# Designing a minibinder against PatD

The target is the heterocyst frequency control protein PatD from unclassified Synechococcales.

Target sequence: MCKFSLPKNYSQTLQSFEAQLATIAAMLWADSVDQLATQAQTLQQYFQHHIQPLDAEQLPTEQRSRFRSVQTELHRQMRLLQTDLLFLRNAHQADTASQRQQQVGDRLVSLRNYCAVLRQESGEESP

Starting binder: SNMSEATRRAHQEEYLRILKKLWEGMQETIAEIKREDSKKRLAALQKRLAEYIKLFIEHAIAAAQ

Predicted starting complex, target first:
Amino acid sequence: MCKFSLPKNYSQTLQSFEAQLATIAAMLWADSVDQLATQAQTLQQYFQHHIQPLDAEQLPTEQRSRFRSVQTELHRQMRLLQTDLLFLRNAHQADTASQRQQQVGDRLVSLRNYCAVLRQESGEESP
Amino acid sequence: SNMSEATRRAHQEEYLRILKKLWEGMQETIAEIKREDSKKRLAALQKRLAEYIKLFIEHAIAAAQ
């Protein structure tokens, strides 16, 4: 995989998003549905305001198409996260709730992996 | 399209699966609403239905683009 040459503020914005994902992952296993829903709303707002506007045109021309593809997949994963959380909130049997909890966990791992892909570019942050 | 055919097919299959699950959740919630007598529980069910509908529309819009 080719690395991305990210502007410094793009990397910082992605790091903040990843920190929020890690917080939600910790809340997931603390079994706090109300806190999880509130933090997920905060995450969604952060995504819409800070991640979605990231502009591939700030990258070298040869990296733009791949950056846009990862952005599109990240946006899709966010829609799926909100859907997984809805299914978890509305699980009313213990076995179903456990399955939905795992599904949310797997989604959070996917999201963090996409962020890692975007941030593996070390051109502006590497020594 | 810049995606491989296999990736496009996999995304479409997941999209249809999610829409089906959302539609089933909507139908189940509607059935619960029809049999619910409590005003408090009815309000919670109506909020749940609105959440299902919102996500159904969001996925449908995204698939159309």
């Amino acid at each position: 995989m080719c690395k991305f040459s990210l502007p410094k503020n793009y990397s910082q914005t992605l790091q903040s998003f990843e920190a929020q994902l890690a917080t939600i992952a910790a809340m997931l296993w603390a079994d706090s549905v109300d806190q999880l829903a509130t933090q997920a709303q905060t995450l969604q707002q952060y995504f819409q305001h800070h991640i979605q506007p990231l502009d591939a045109e700030q990258l070298p021309t040869e990296q733009r198409s791949r950056f846009r593809s990862v952005q599109t997949e990240l946006h899709r994963q966010m829609r799926l996260l909100q859907t997984d959380l809805l299914f978890l909130r509305n699980a009313h049997q213990a076995d179903t709730a456990s399955q939905r909890q795992q599904q949310v966990g797997d989604r959070l791992v996917s999201l963090r992996n996409y962020c890692a892909v975007l941030r593996q570019e070390s051109g502006e942050e590497s020594p | 399209s810049n995606m491989s055919e296999a990736t496009r097919r996999a995304h479409q299959e997941e999209y249809l699966r999610i829409l089906k699950k959302l539609w089933e959740g909507m139908q189940e919630t509607i059935a619960e609403i029809k049999r619910e007598d409590s005003k408090k529980r009815l309000a919670a069910l109506q909020k749940r239905l609105a959440e299902y509908i919102k996500l159904f529309i969001e996925h449908a819009i995204a698939a159309a683009q």

All structures and changes in binding described here are computational predictions, unconfirmed by measurement.

## The binder's two helices

The first mutant combines Glu14→Tyr and Leu22→Val in binder helix 1 with Glu51→Asp and Leu55→Met in helix 2. It is predicted to destabilize the complex greatly and cannot be placed reliably on the target. In the parent, Glu14 and Glu51 form salt bridges with target Arg76 and Arg89, while the leucines rest against the target's stretch from Gln82 to Phe87. No single edit can be blamed.

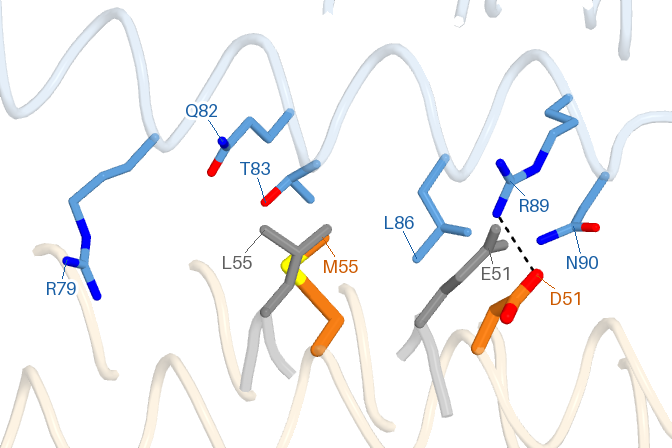
Leu55→Met and Glu51→Asp near target Gln82, Thr83, Leu86 and Arg89, with old side chains gray, new ones orange and target residues blue. In every panel, a dashed line is a polar contact in that particular model; the text counts only contacts that most of the models share.

His11→Ile, Glu14→Trp, Tyr52→Phe and Leu55→Trp together are computed to be very unfavorable, with no dependable binding mode. His11 has no lasting contact to lose, but the other edits remove the charge facing target Arg76 and alter the side chains covering target Leu86. Lost charge pairing or crowding could be responsible.

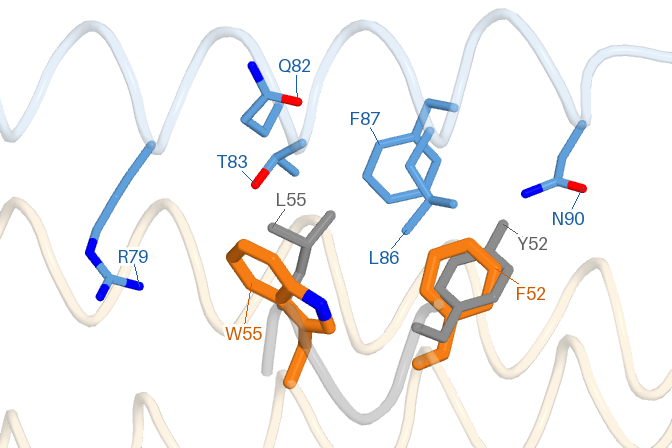
Tyr52→Phe and Leu55→Trp beside target Thr83, Leu86 and Phe87.

## Around target Arg76

Tyr15→Asp, in helix 1, is predicted to stabilize the complex greatly, and this mutant becomes the parent. The tyrosine makes no persistent contact, whereas aspartate forms a salt bridge with target Arg76. The backbone of binder His11 also gains a hydrogen bond to Arg76, and binder Lys21 no longer sits near the like charge of target Arg100. The benefit probably comes from putting a carboxylate within reach of the arginine.

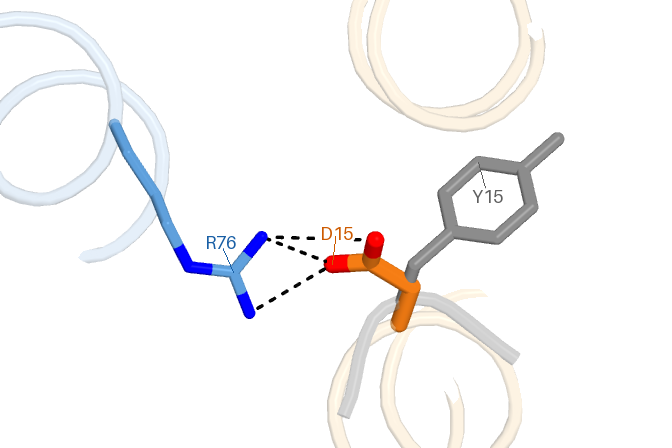
Tyr15→Asp next to target Arg76.

## The surface from target Leu80 to Phe87

Combining Leu22→Val, Glu51→Ser, Tyr52→Asn and Glu58→Met is predicted to be strongly deleterious, and the binder's placement becomes uncertain. Glu58 only grazes target Arg79 in the parent. The other edits remove the acid paired with target Arg89 and shrink the side chains on either side of target Phe87, though their effects cannot be separated.

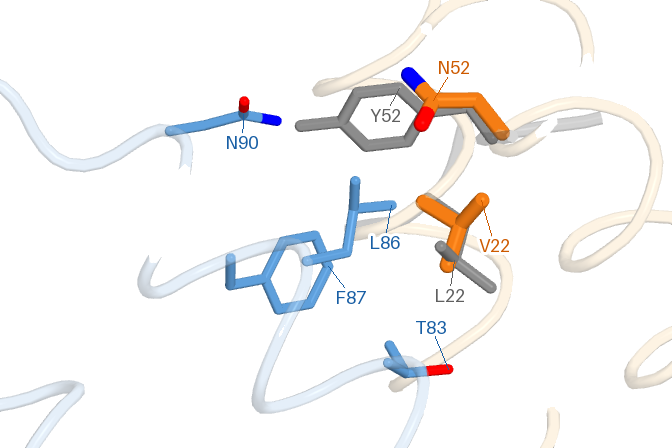
Leu22→Val and Tyr52→Asn around target Thr83, Leu86, Phe87 and Asn90.

Alone, Leu22→Val is computed to be highly unfavorable. Leucine lies against target Thr83 and Phe87, which the shorter valine hardly reaches. Binder Asp15 gains a salt bridge and His59 a hydrogen bond with target Arg79, but these do not compensate. The edit may therefore have contributed to both earlier losses that included it.

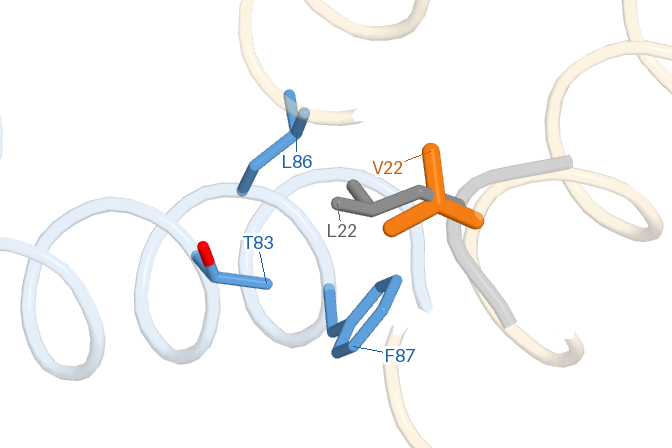
Leu22→Val facing target Thr83, Leu86 and Phe87.

Leu22→Arg is predicted to destabilize the complex severely, leaving no trustworthy docked structure. Arginine has the length that valine lacks, but it would bring a charge to the largely nonpolar contact with target Thr83 and Phe87. Position 22 appears to need both reach and hydrophobicity.

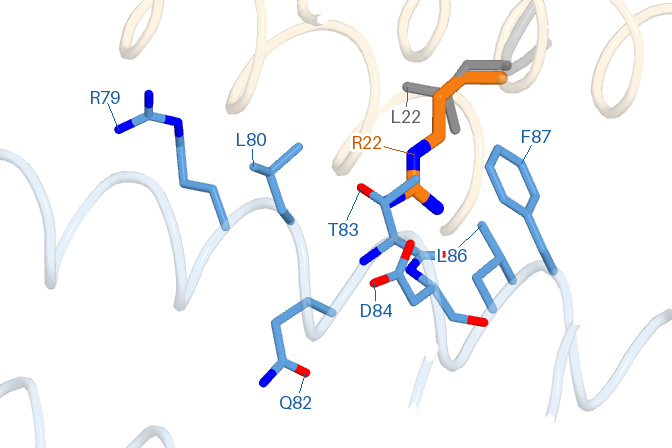
Leu22→Arg overlaid on the parent's pose, near target Thr83, Asp84 and Phe87.

One turn earlier in helix 1, Ile18→Thr is predicted to be beneficial and is carried forward. Isoleucine sits against target Leu80, while threonine only brushes Leu80 and Thr83. The contacts do not explain the gain, although a smaller side chain might let the helix settle more comfortably.

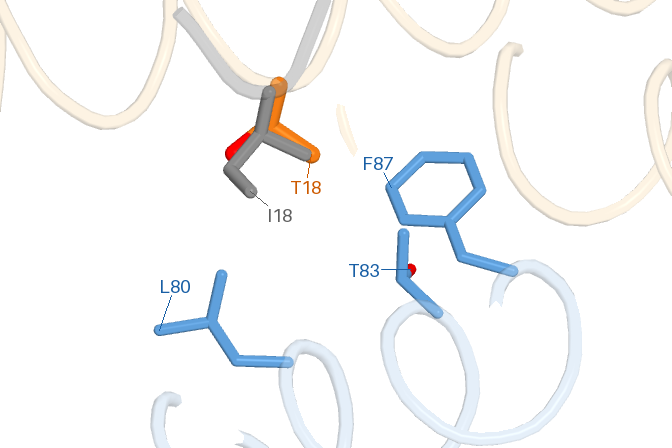
Ile18→Thr near target Leu80, Thr83 and Phe87.

## Along binder helix 2

Arg48→Gln is predicted to be neutral, so the parent keeps arginine. Arg48 both touches target Asn90 and hydrogen-bonds to it. Glutamine keeps the contact without the bond, suggesting that this bond contributes little.

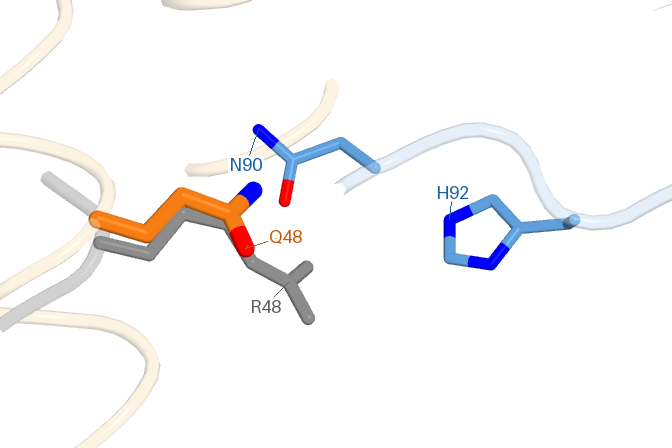
Arg48→Gln beside target Asn90 and His92.

The computed effect of Lys54→Val is negligible, and the edit is not kept. Neither side chain maintains contact with the target, which fits a position outside the interface.

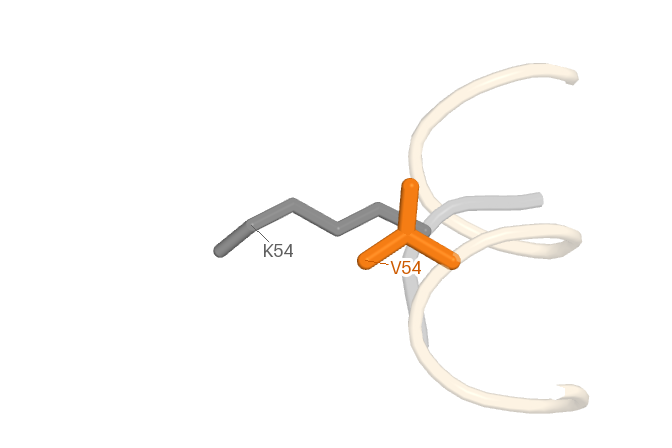
Lys54→Val, with no target residue close enough to be drawn.

Leu55→Val is predicted to destabilize the complex. Leucine spans target Gln82, Thr83 and Leu86, but valine retains only Leu86. Binder Thr18 moves into contact with Thr83, while binder His59 loses its hydrogen bonds to Thr83 and the backbone of target Arg79, and binder Glu14 leaves target Leu80. Leucine's reach seems to help seat the surrounding interface.

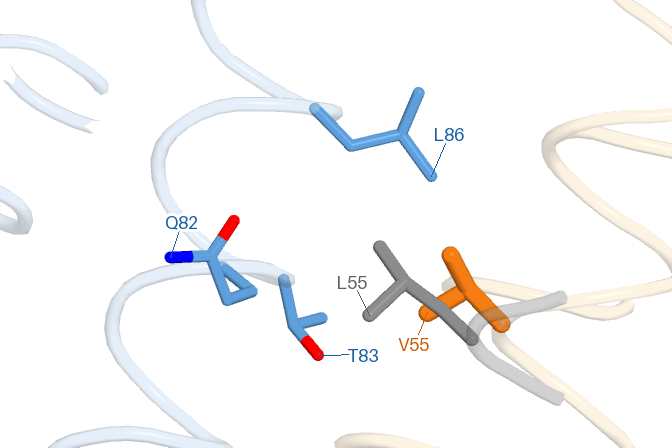
Leu55→Val opposite target Gln82, Thr83 and Leu86.

Near the end of the helix, Ala62→Leu is computed to be unfavorable. Both residues lie against target Arg79, so the extra bulk finds no new partner. Binder Thr18 gains contact with target Thr83, but binder His59 loses its hydrogen bond to the Arg79 backbone. Leucine may be nudging this end of the helix out of position.

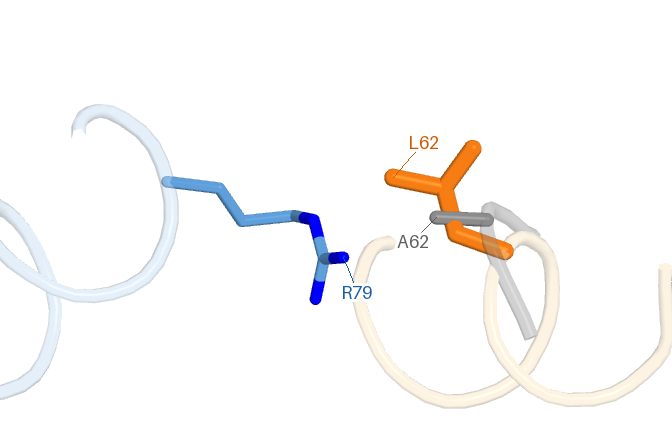
Ala62→Leu against target Arg79.

## Target Arg79 and the face of binder helix 1

A mutant with Thr7→Met, Lys21→Gly, Glu58→Asp and His59→Asn is predicted to stabilize the complex and becomes the parent. Asn59 hydrogen-bonds to target Arg79 and Thr83 and still lies against Arg79, but gives up histidine's contact with target Leu80. Gly21 loses most of lysine's contact with target Phe87. Met7 just reaches target Glu73, and Asp58 remains marginal at Arg79.

Elsewhere, binder Asp15 gains a salt bridge with Arg79, and binder Thr18 settles against Leu80 and Thr83. A better polar network around Arg79 is a plausible explanation, but the gain belongs to the edits as a group.

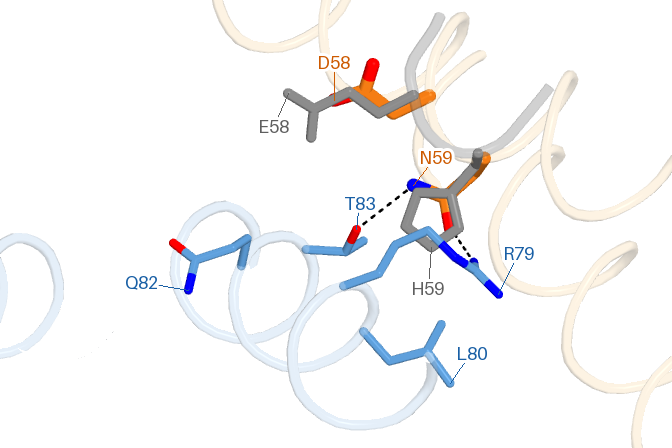
His59→Asn and Glu58→Asp near target Arg79, Leu80, Gln82 and Thr83.

Asn2→Phe, Glu14→Arg, Leu22→Asn and Leu55→Met are together predicted to be strongly deleterious, with no reliable arrangement of the two proteins. In the parent, Asn2 in the N-terminal loop hydrogen-bonds to target Ser65 and Ser69, and Glu14 pairs with target Arg76 and Arg107. Phenylalanine's side chain cannot make those bonds, and arginine would face like charges. Both leucine contacts with target Thr83 are altered too, so several causes are possible.

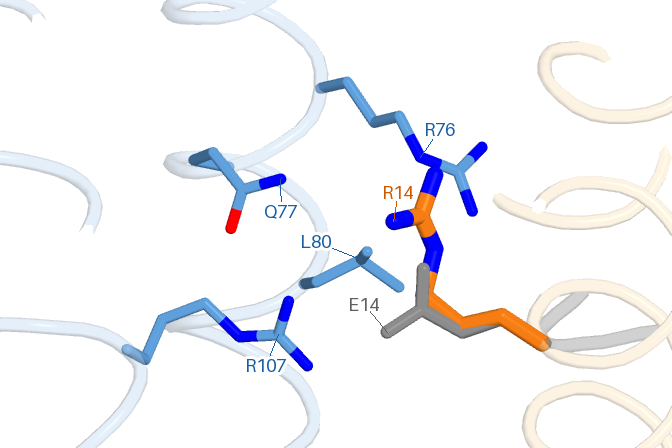
Glu14→Arg overlaid on the parent's pose, among target Arg76, Leu80 and Arg107.

Gly21→Leu is predicted to leave the complex about as stable as before, and glycine stays. Leucine restores a close contact with target Phe87, while binder Tyr52 loses its hydrogen bond to target Asn90. These changes may offset each other, or position 21 may simply matter little.

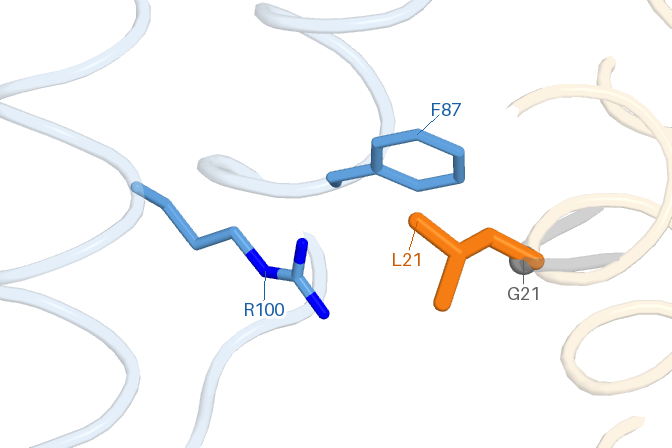
Gly21→Leu near target Phe87 and Arg100.

Glu14→Asp is computed to be unfavorable. Glutamate forms salt bridges with target Arg76 and Arg107 and lies against target Leu80, whereas aspartate makes only glancing contact with Arg76. The charge is unchanged, so the loss points to the missing methylene: the carboxylate apparently has to extend far enough to meet the arginines.

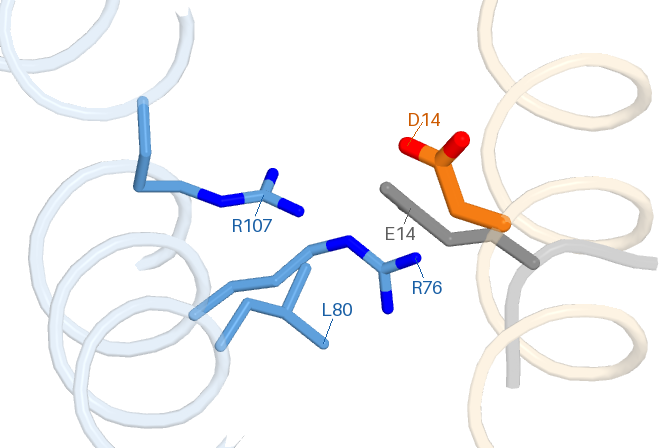
Glu14→Asp facing target Arg76, Leu80 and Arg107.

## From target Arg76 to Asn90

The combination of His11→Phe, Asp15→Leu, Glu32→Ser and Arg48→Ala is predicted to destabilize the complex greatly, and its position on the target is unresolved. Glu32 has no stable contact in the parent, while His11 engages target Arg76 and Arg48 engages target Asn90. Leucine cannot replace the salt bridges from Asp15 to target Arg76 and Arg79. That is a likely cause, given the earlier gain from Asp15, but it is not isolated here.

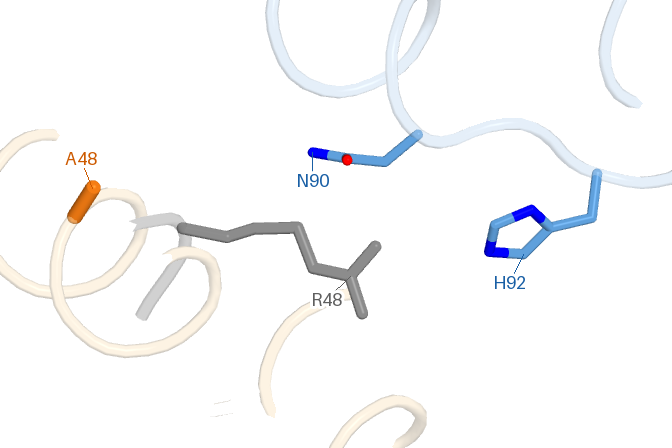
Arg48→Ala overlaid on the parent's pose, beside target Asn90 and His92.

Glu14→Val, Thr18→Val, Tyr52→Arg and Ala62→Gln are jointly computed to be very unfavorable, again without a credible binding mode. The mutant removes the acid between target Arg76 and Arg107 and swaps the ring on target Leu86 and Phe87 for a positive charge. It also drops a hydroxyl near target Thr83 and adds bulk beside target Arg79. Any of these could contribute.

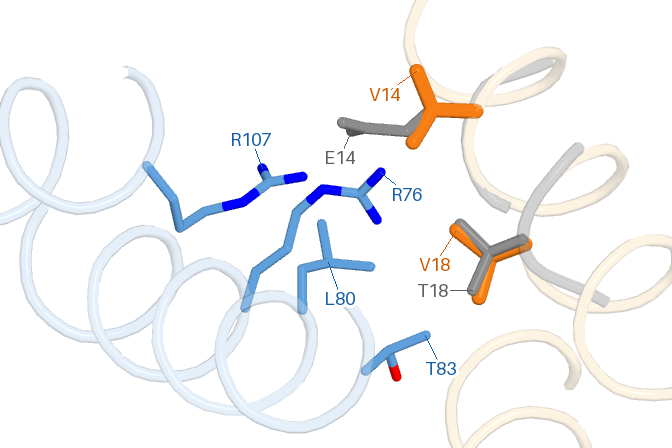
Glu14→Val and Thr18→Val overlaid on the parent's pose, near target Arg76, Leu80, Thr83 and Arg107.

Tyr52→Glu, in helix 2, is predicted to be deleterious. Glutamate preserves tyrosine's contact with target Leu86 and its hydrogen bond to target Asn90, but loses target Phe87. This suggests that the aromatic ring's fit against Phe87 is worth keeping even when the hydrogen bond can be supplied another way.

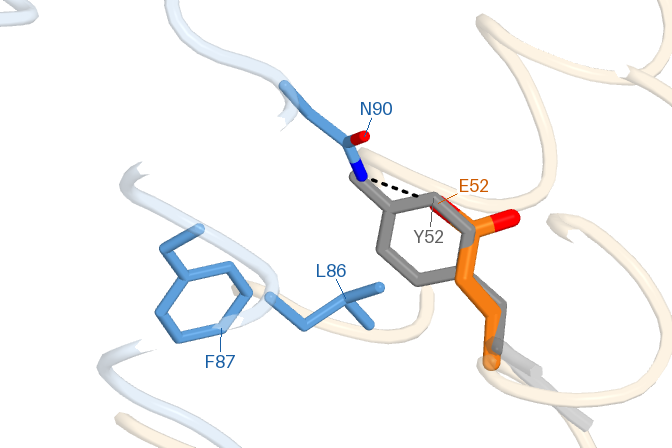
Tyr52→Glu beside target Leu86, Phe87 and Asn90.

## What PatD wants from a binder

The best design carries Tyr15→Asp, Ile18→Thr and the group of Thr7→Met, Lys21→Gly, Glu58→Asp and His59→Asn. It is predicted to form a far more stable complex than the starting binder, with a confidently modelled interface.

Final binder: SNMSEAMRRAHQEEDLRTLKGLWEGMQETIAEIKREDSKKRLAALQKRLAEYIKLFIDNAIAAAQ

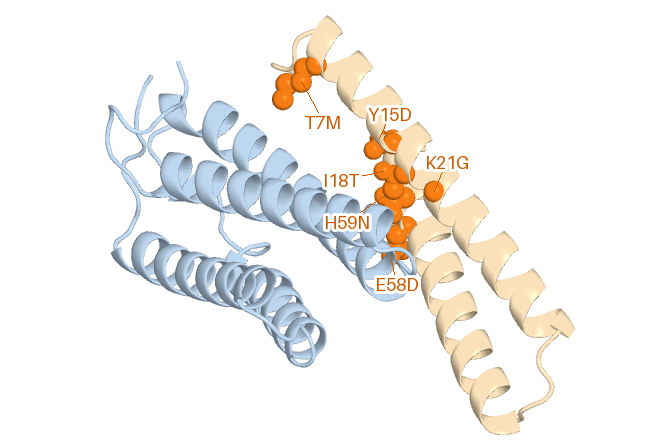
The final complex, with the target pale blue, the binder pale orange and side chains that differ from the start as orange spheres.

The predictions favor acidic residues facing the target's arginine cluster. Binder position 15 benefits from aspartate, which pairs with target Arg76 and Arg79. Position 14 favors glutamate, long enough to meet target Arg76 and Arg107.

Over target Thr83, Leu86 and Phe87, they favor hydrophobic side chains with enough reach: leucine at binder positions 22 and 55, and tyrosine at 52. Smaller residues suit the region by target Arg79 and Leu80, with threonine preferred to isoleucine at binder position 18 and alanine to leucine at 62.

Binder Asn59 hydrogen-bonds to target Arg79 and Thr83, binder Glu51 pairs with target Arg89, and binder Asn2 reaches target Ser65 and Ser69, but none is tested alone. Binder positions 21, 48 and 54 tolerate the single edits tried without a predicted gain.

The predictions argue against shortening binder Glu14, Leu22 or Leu55, putting a charge at 22 or 52, or adding bulk at 62. Removing the acids at 14 or 15 also looks risky, as every combination that does so is computed to be much less favorable.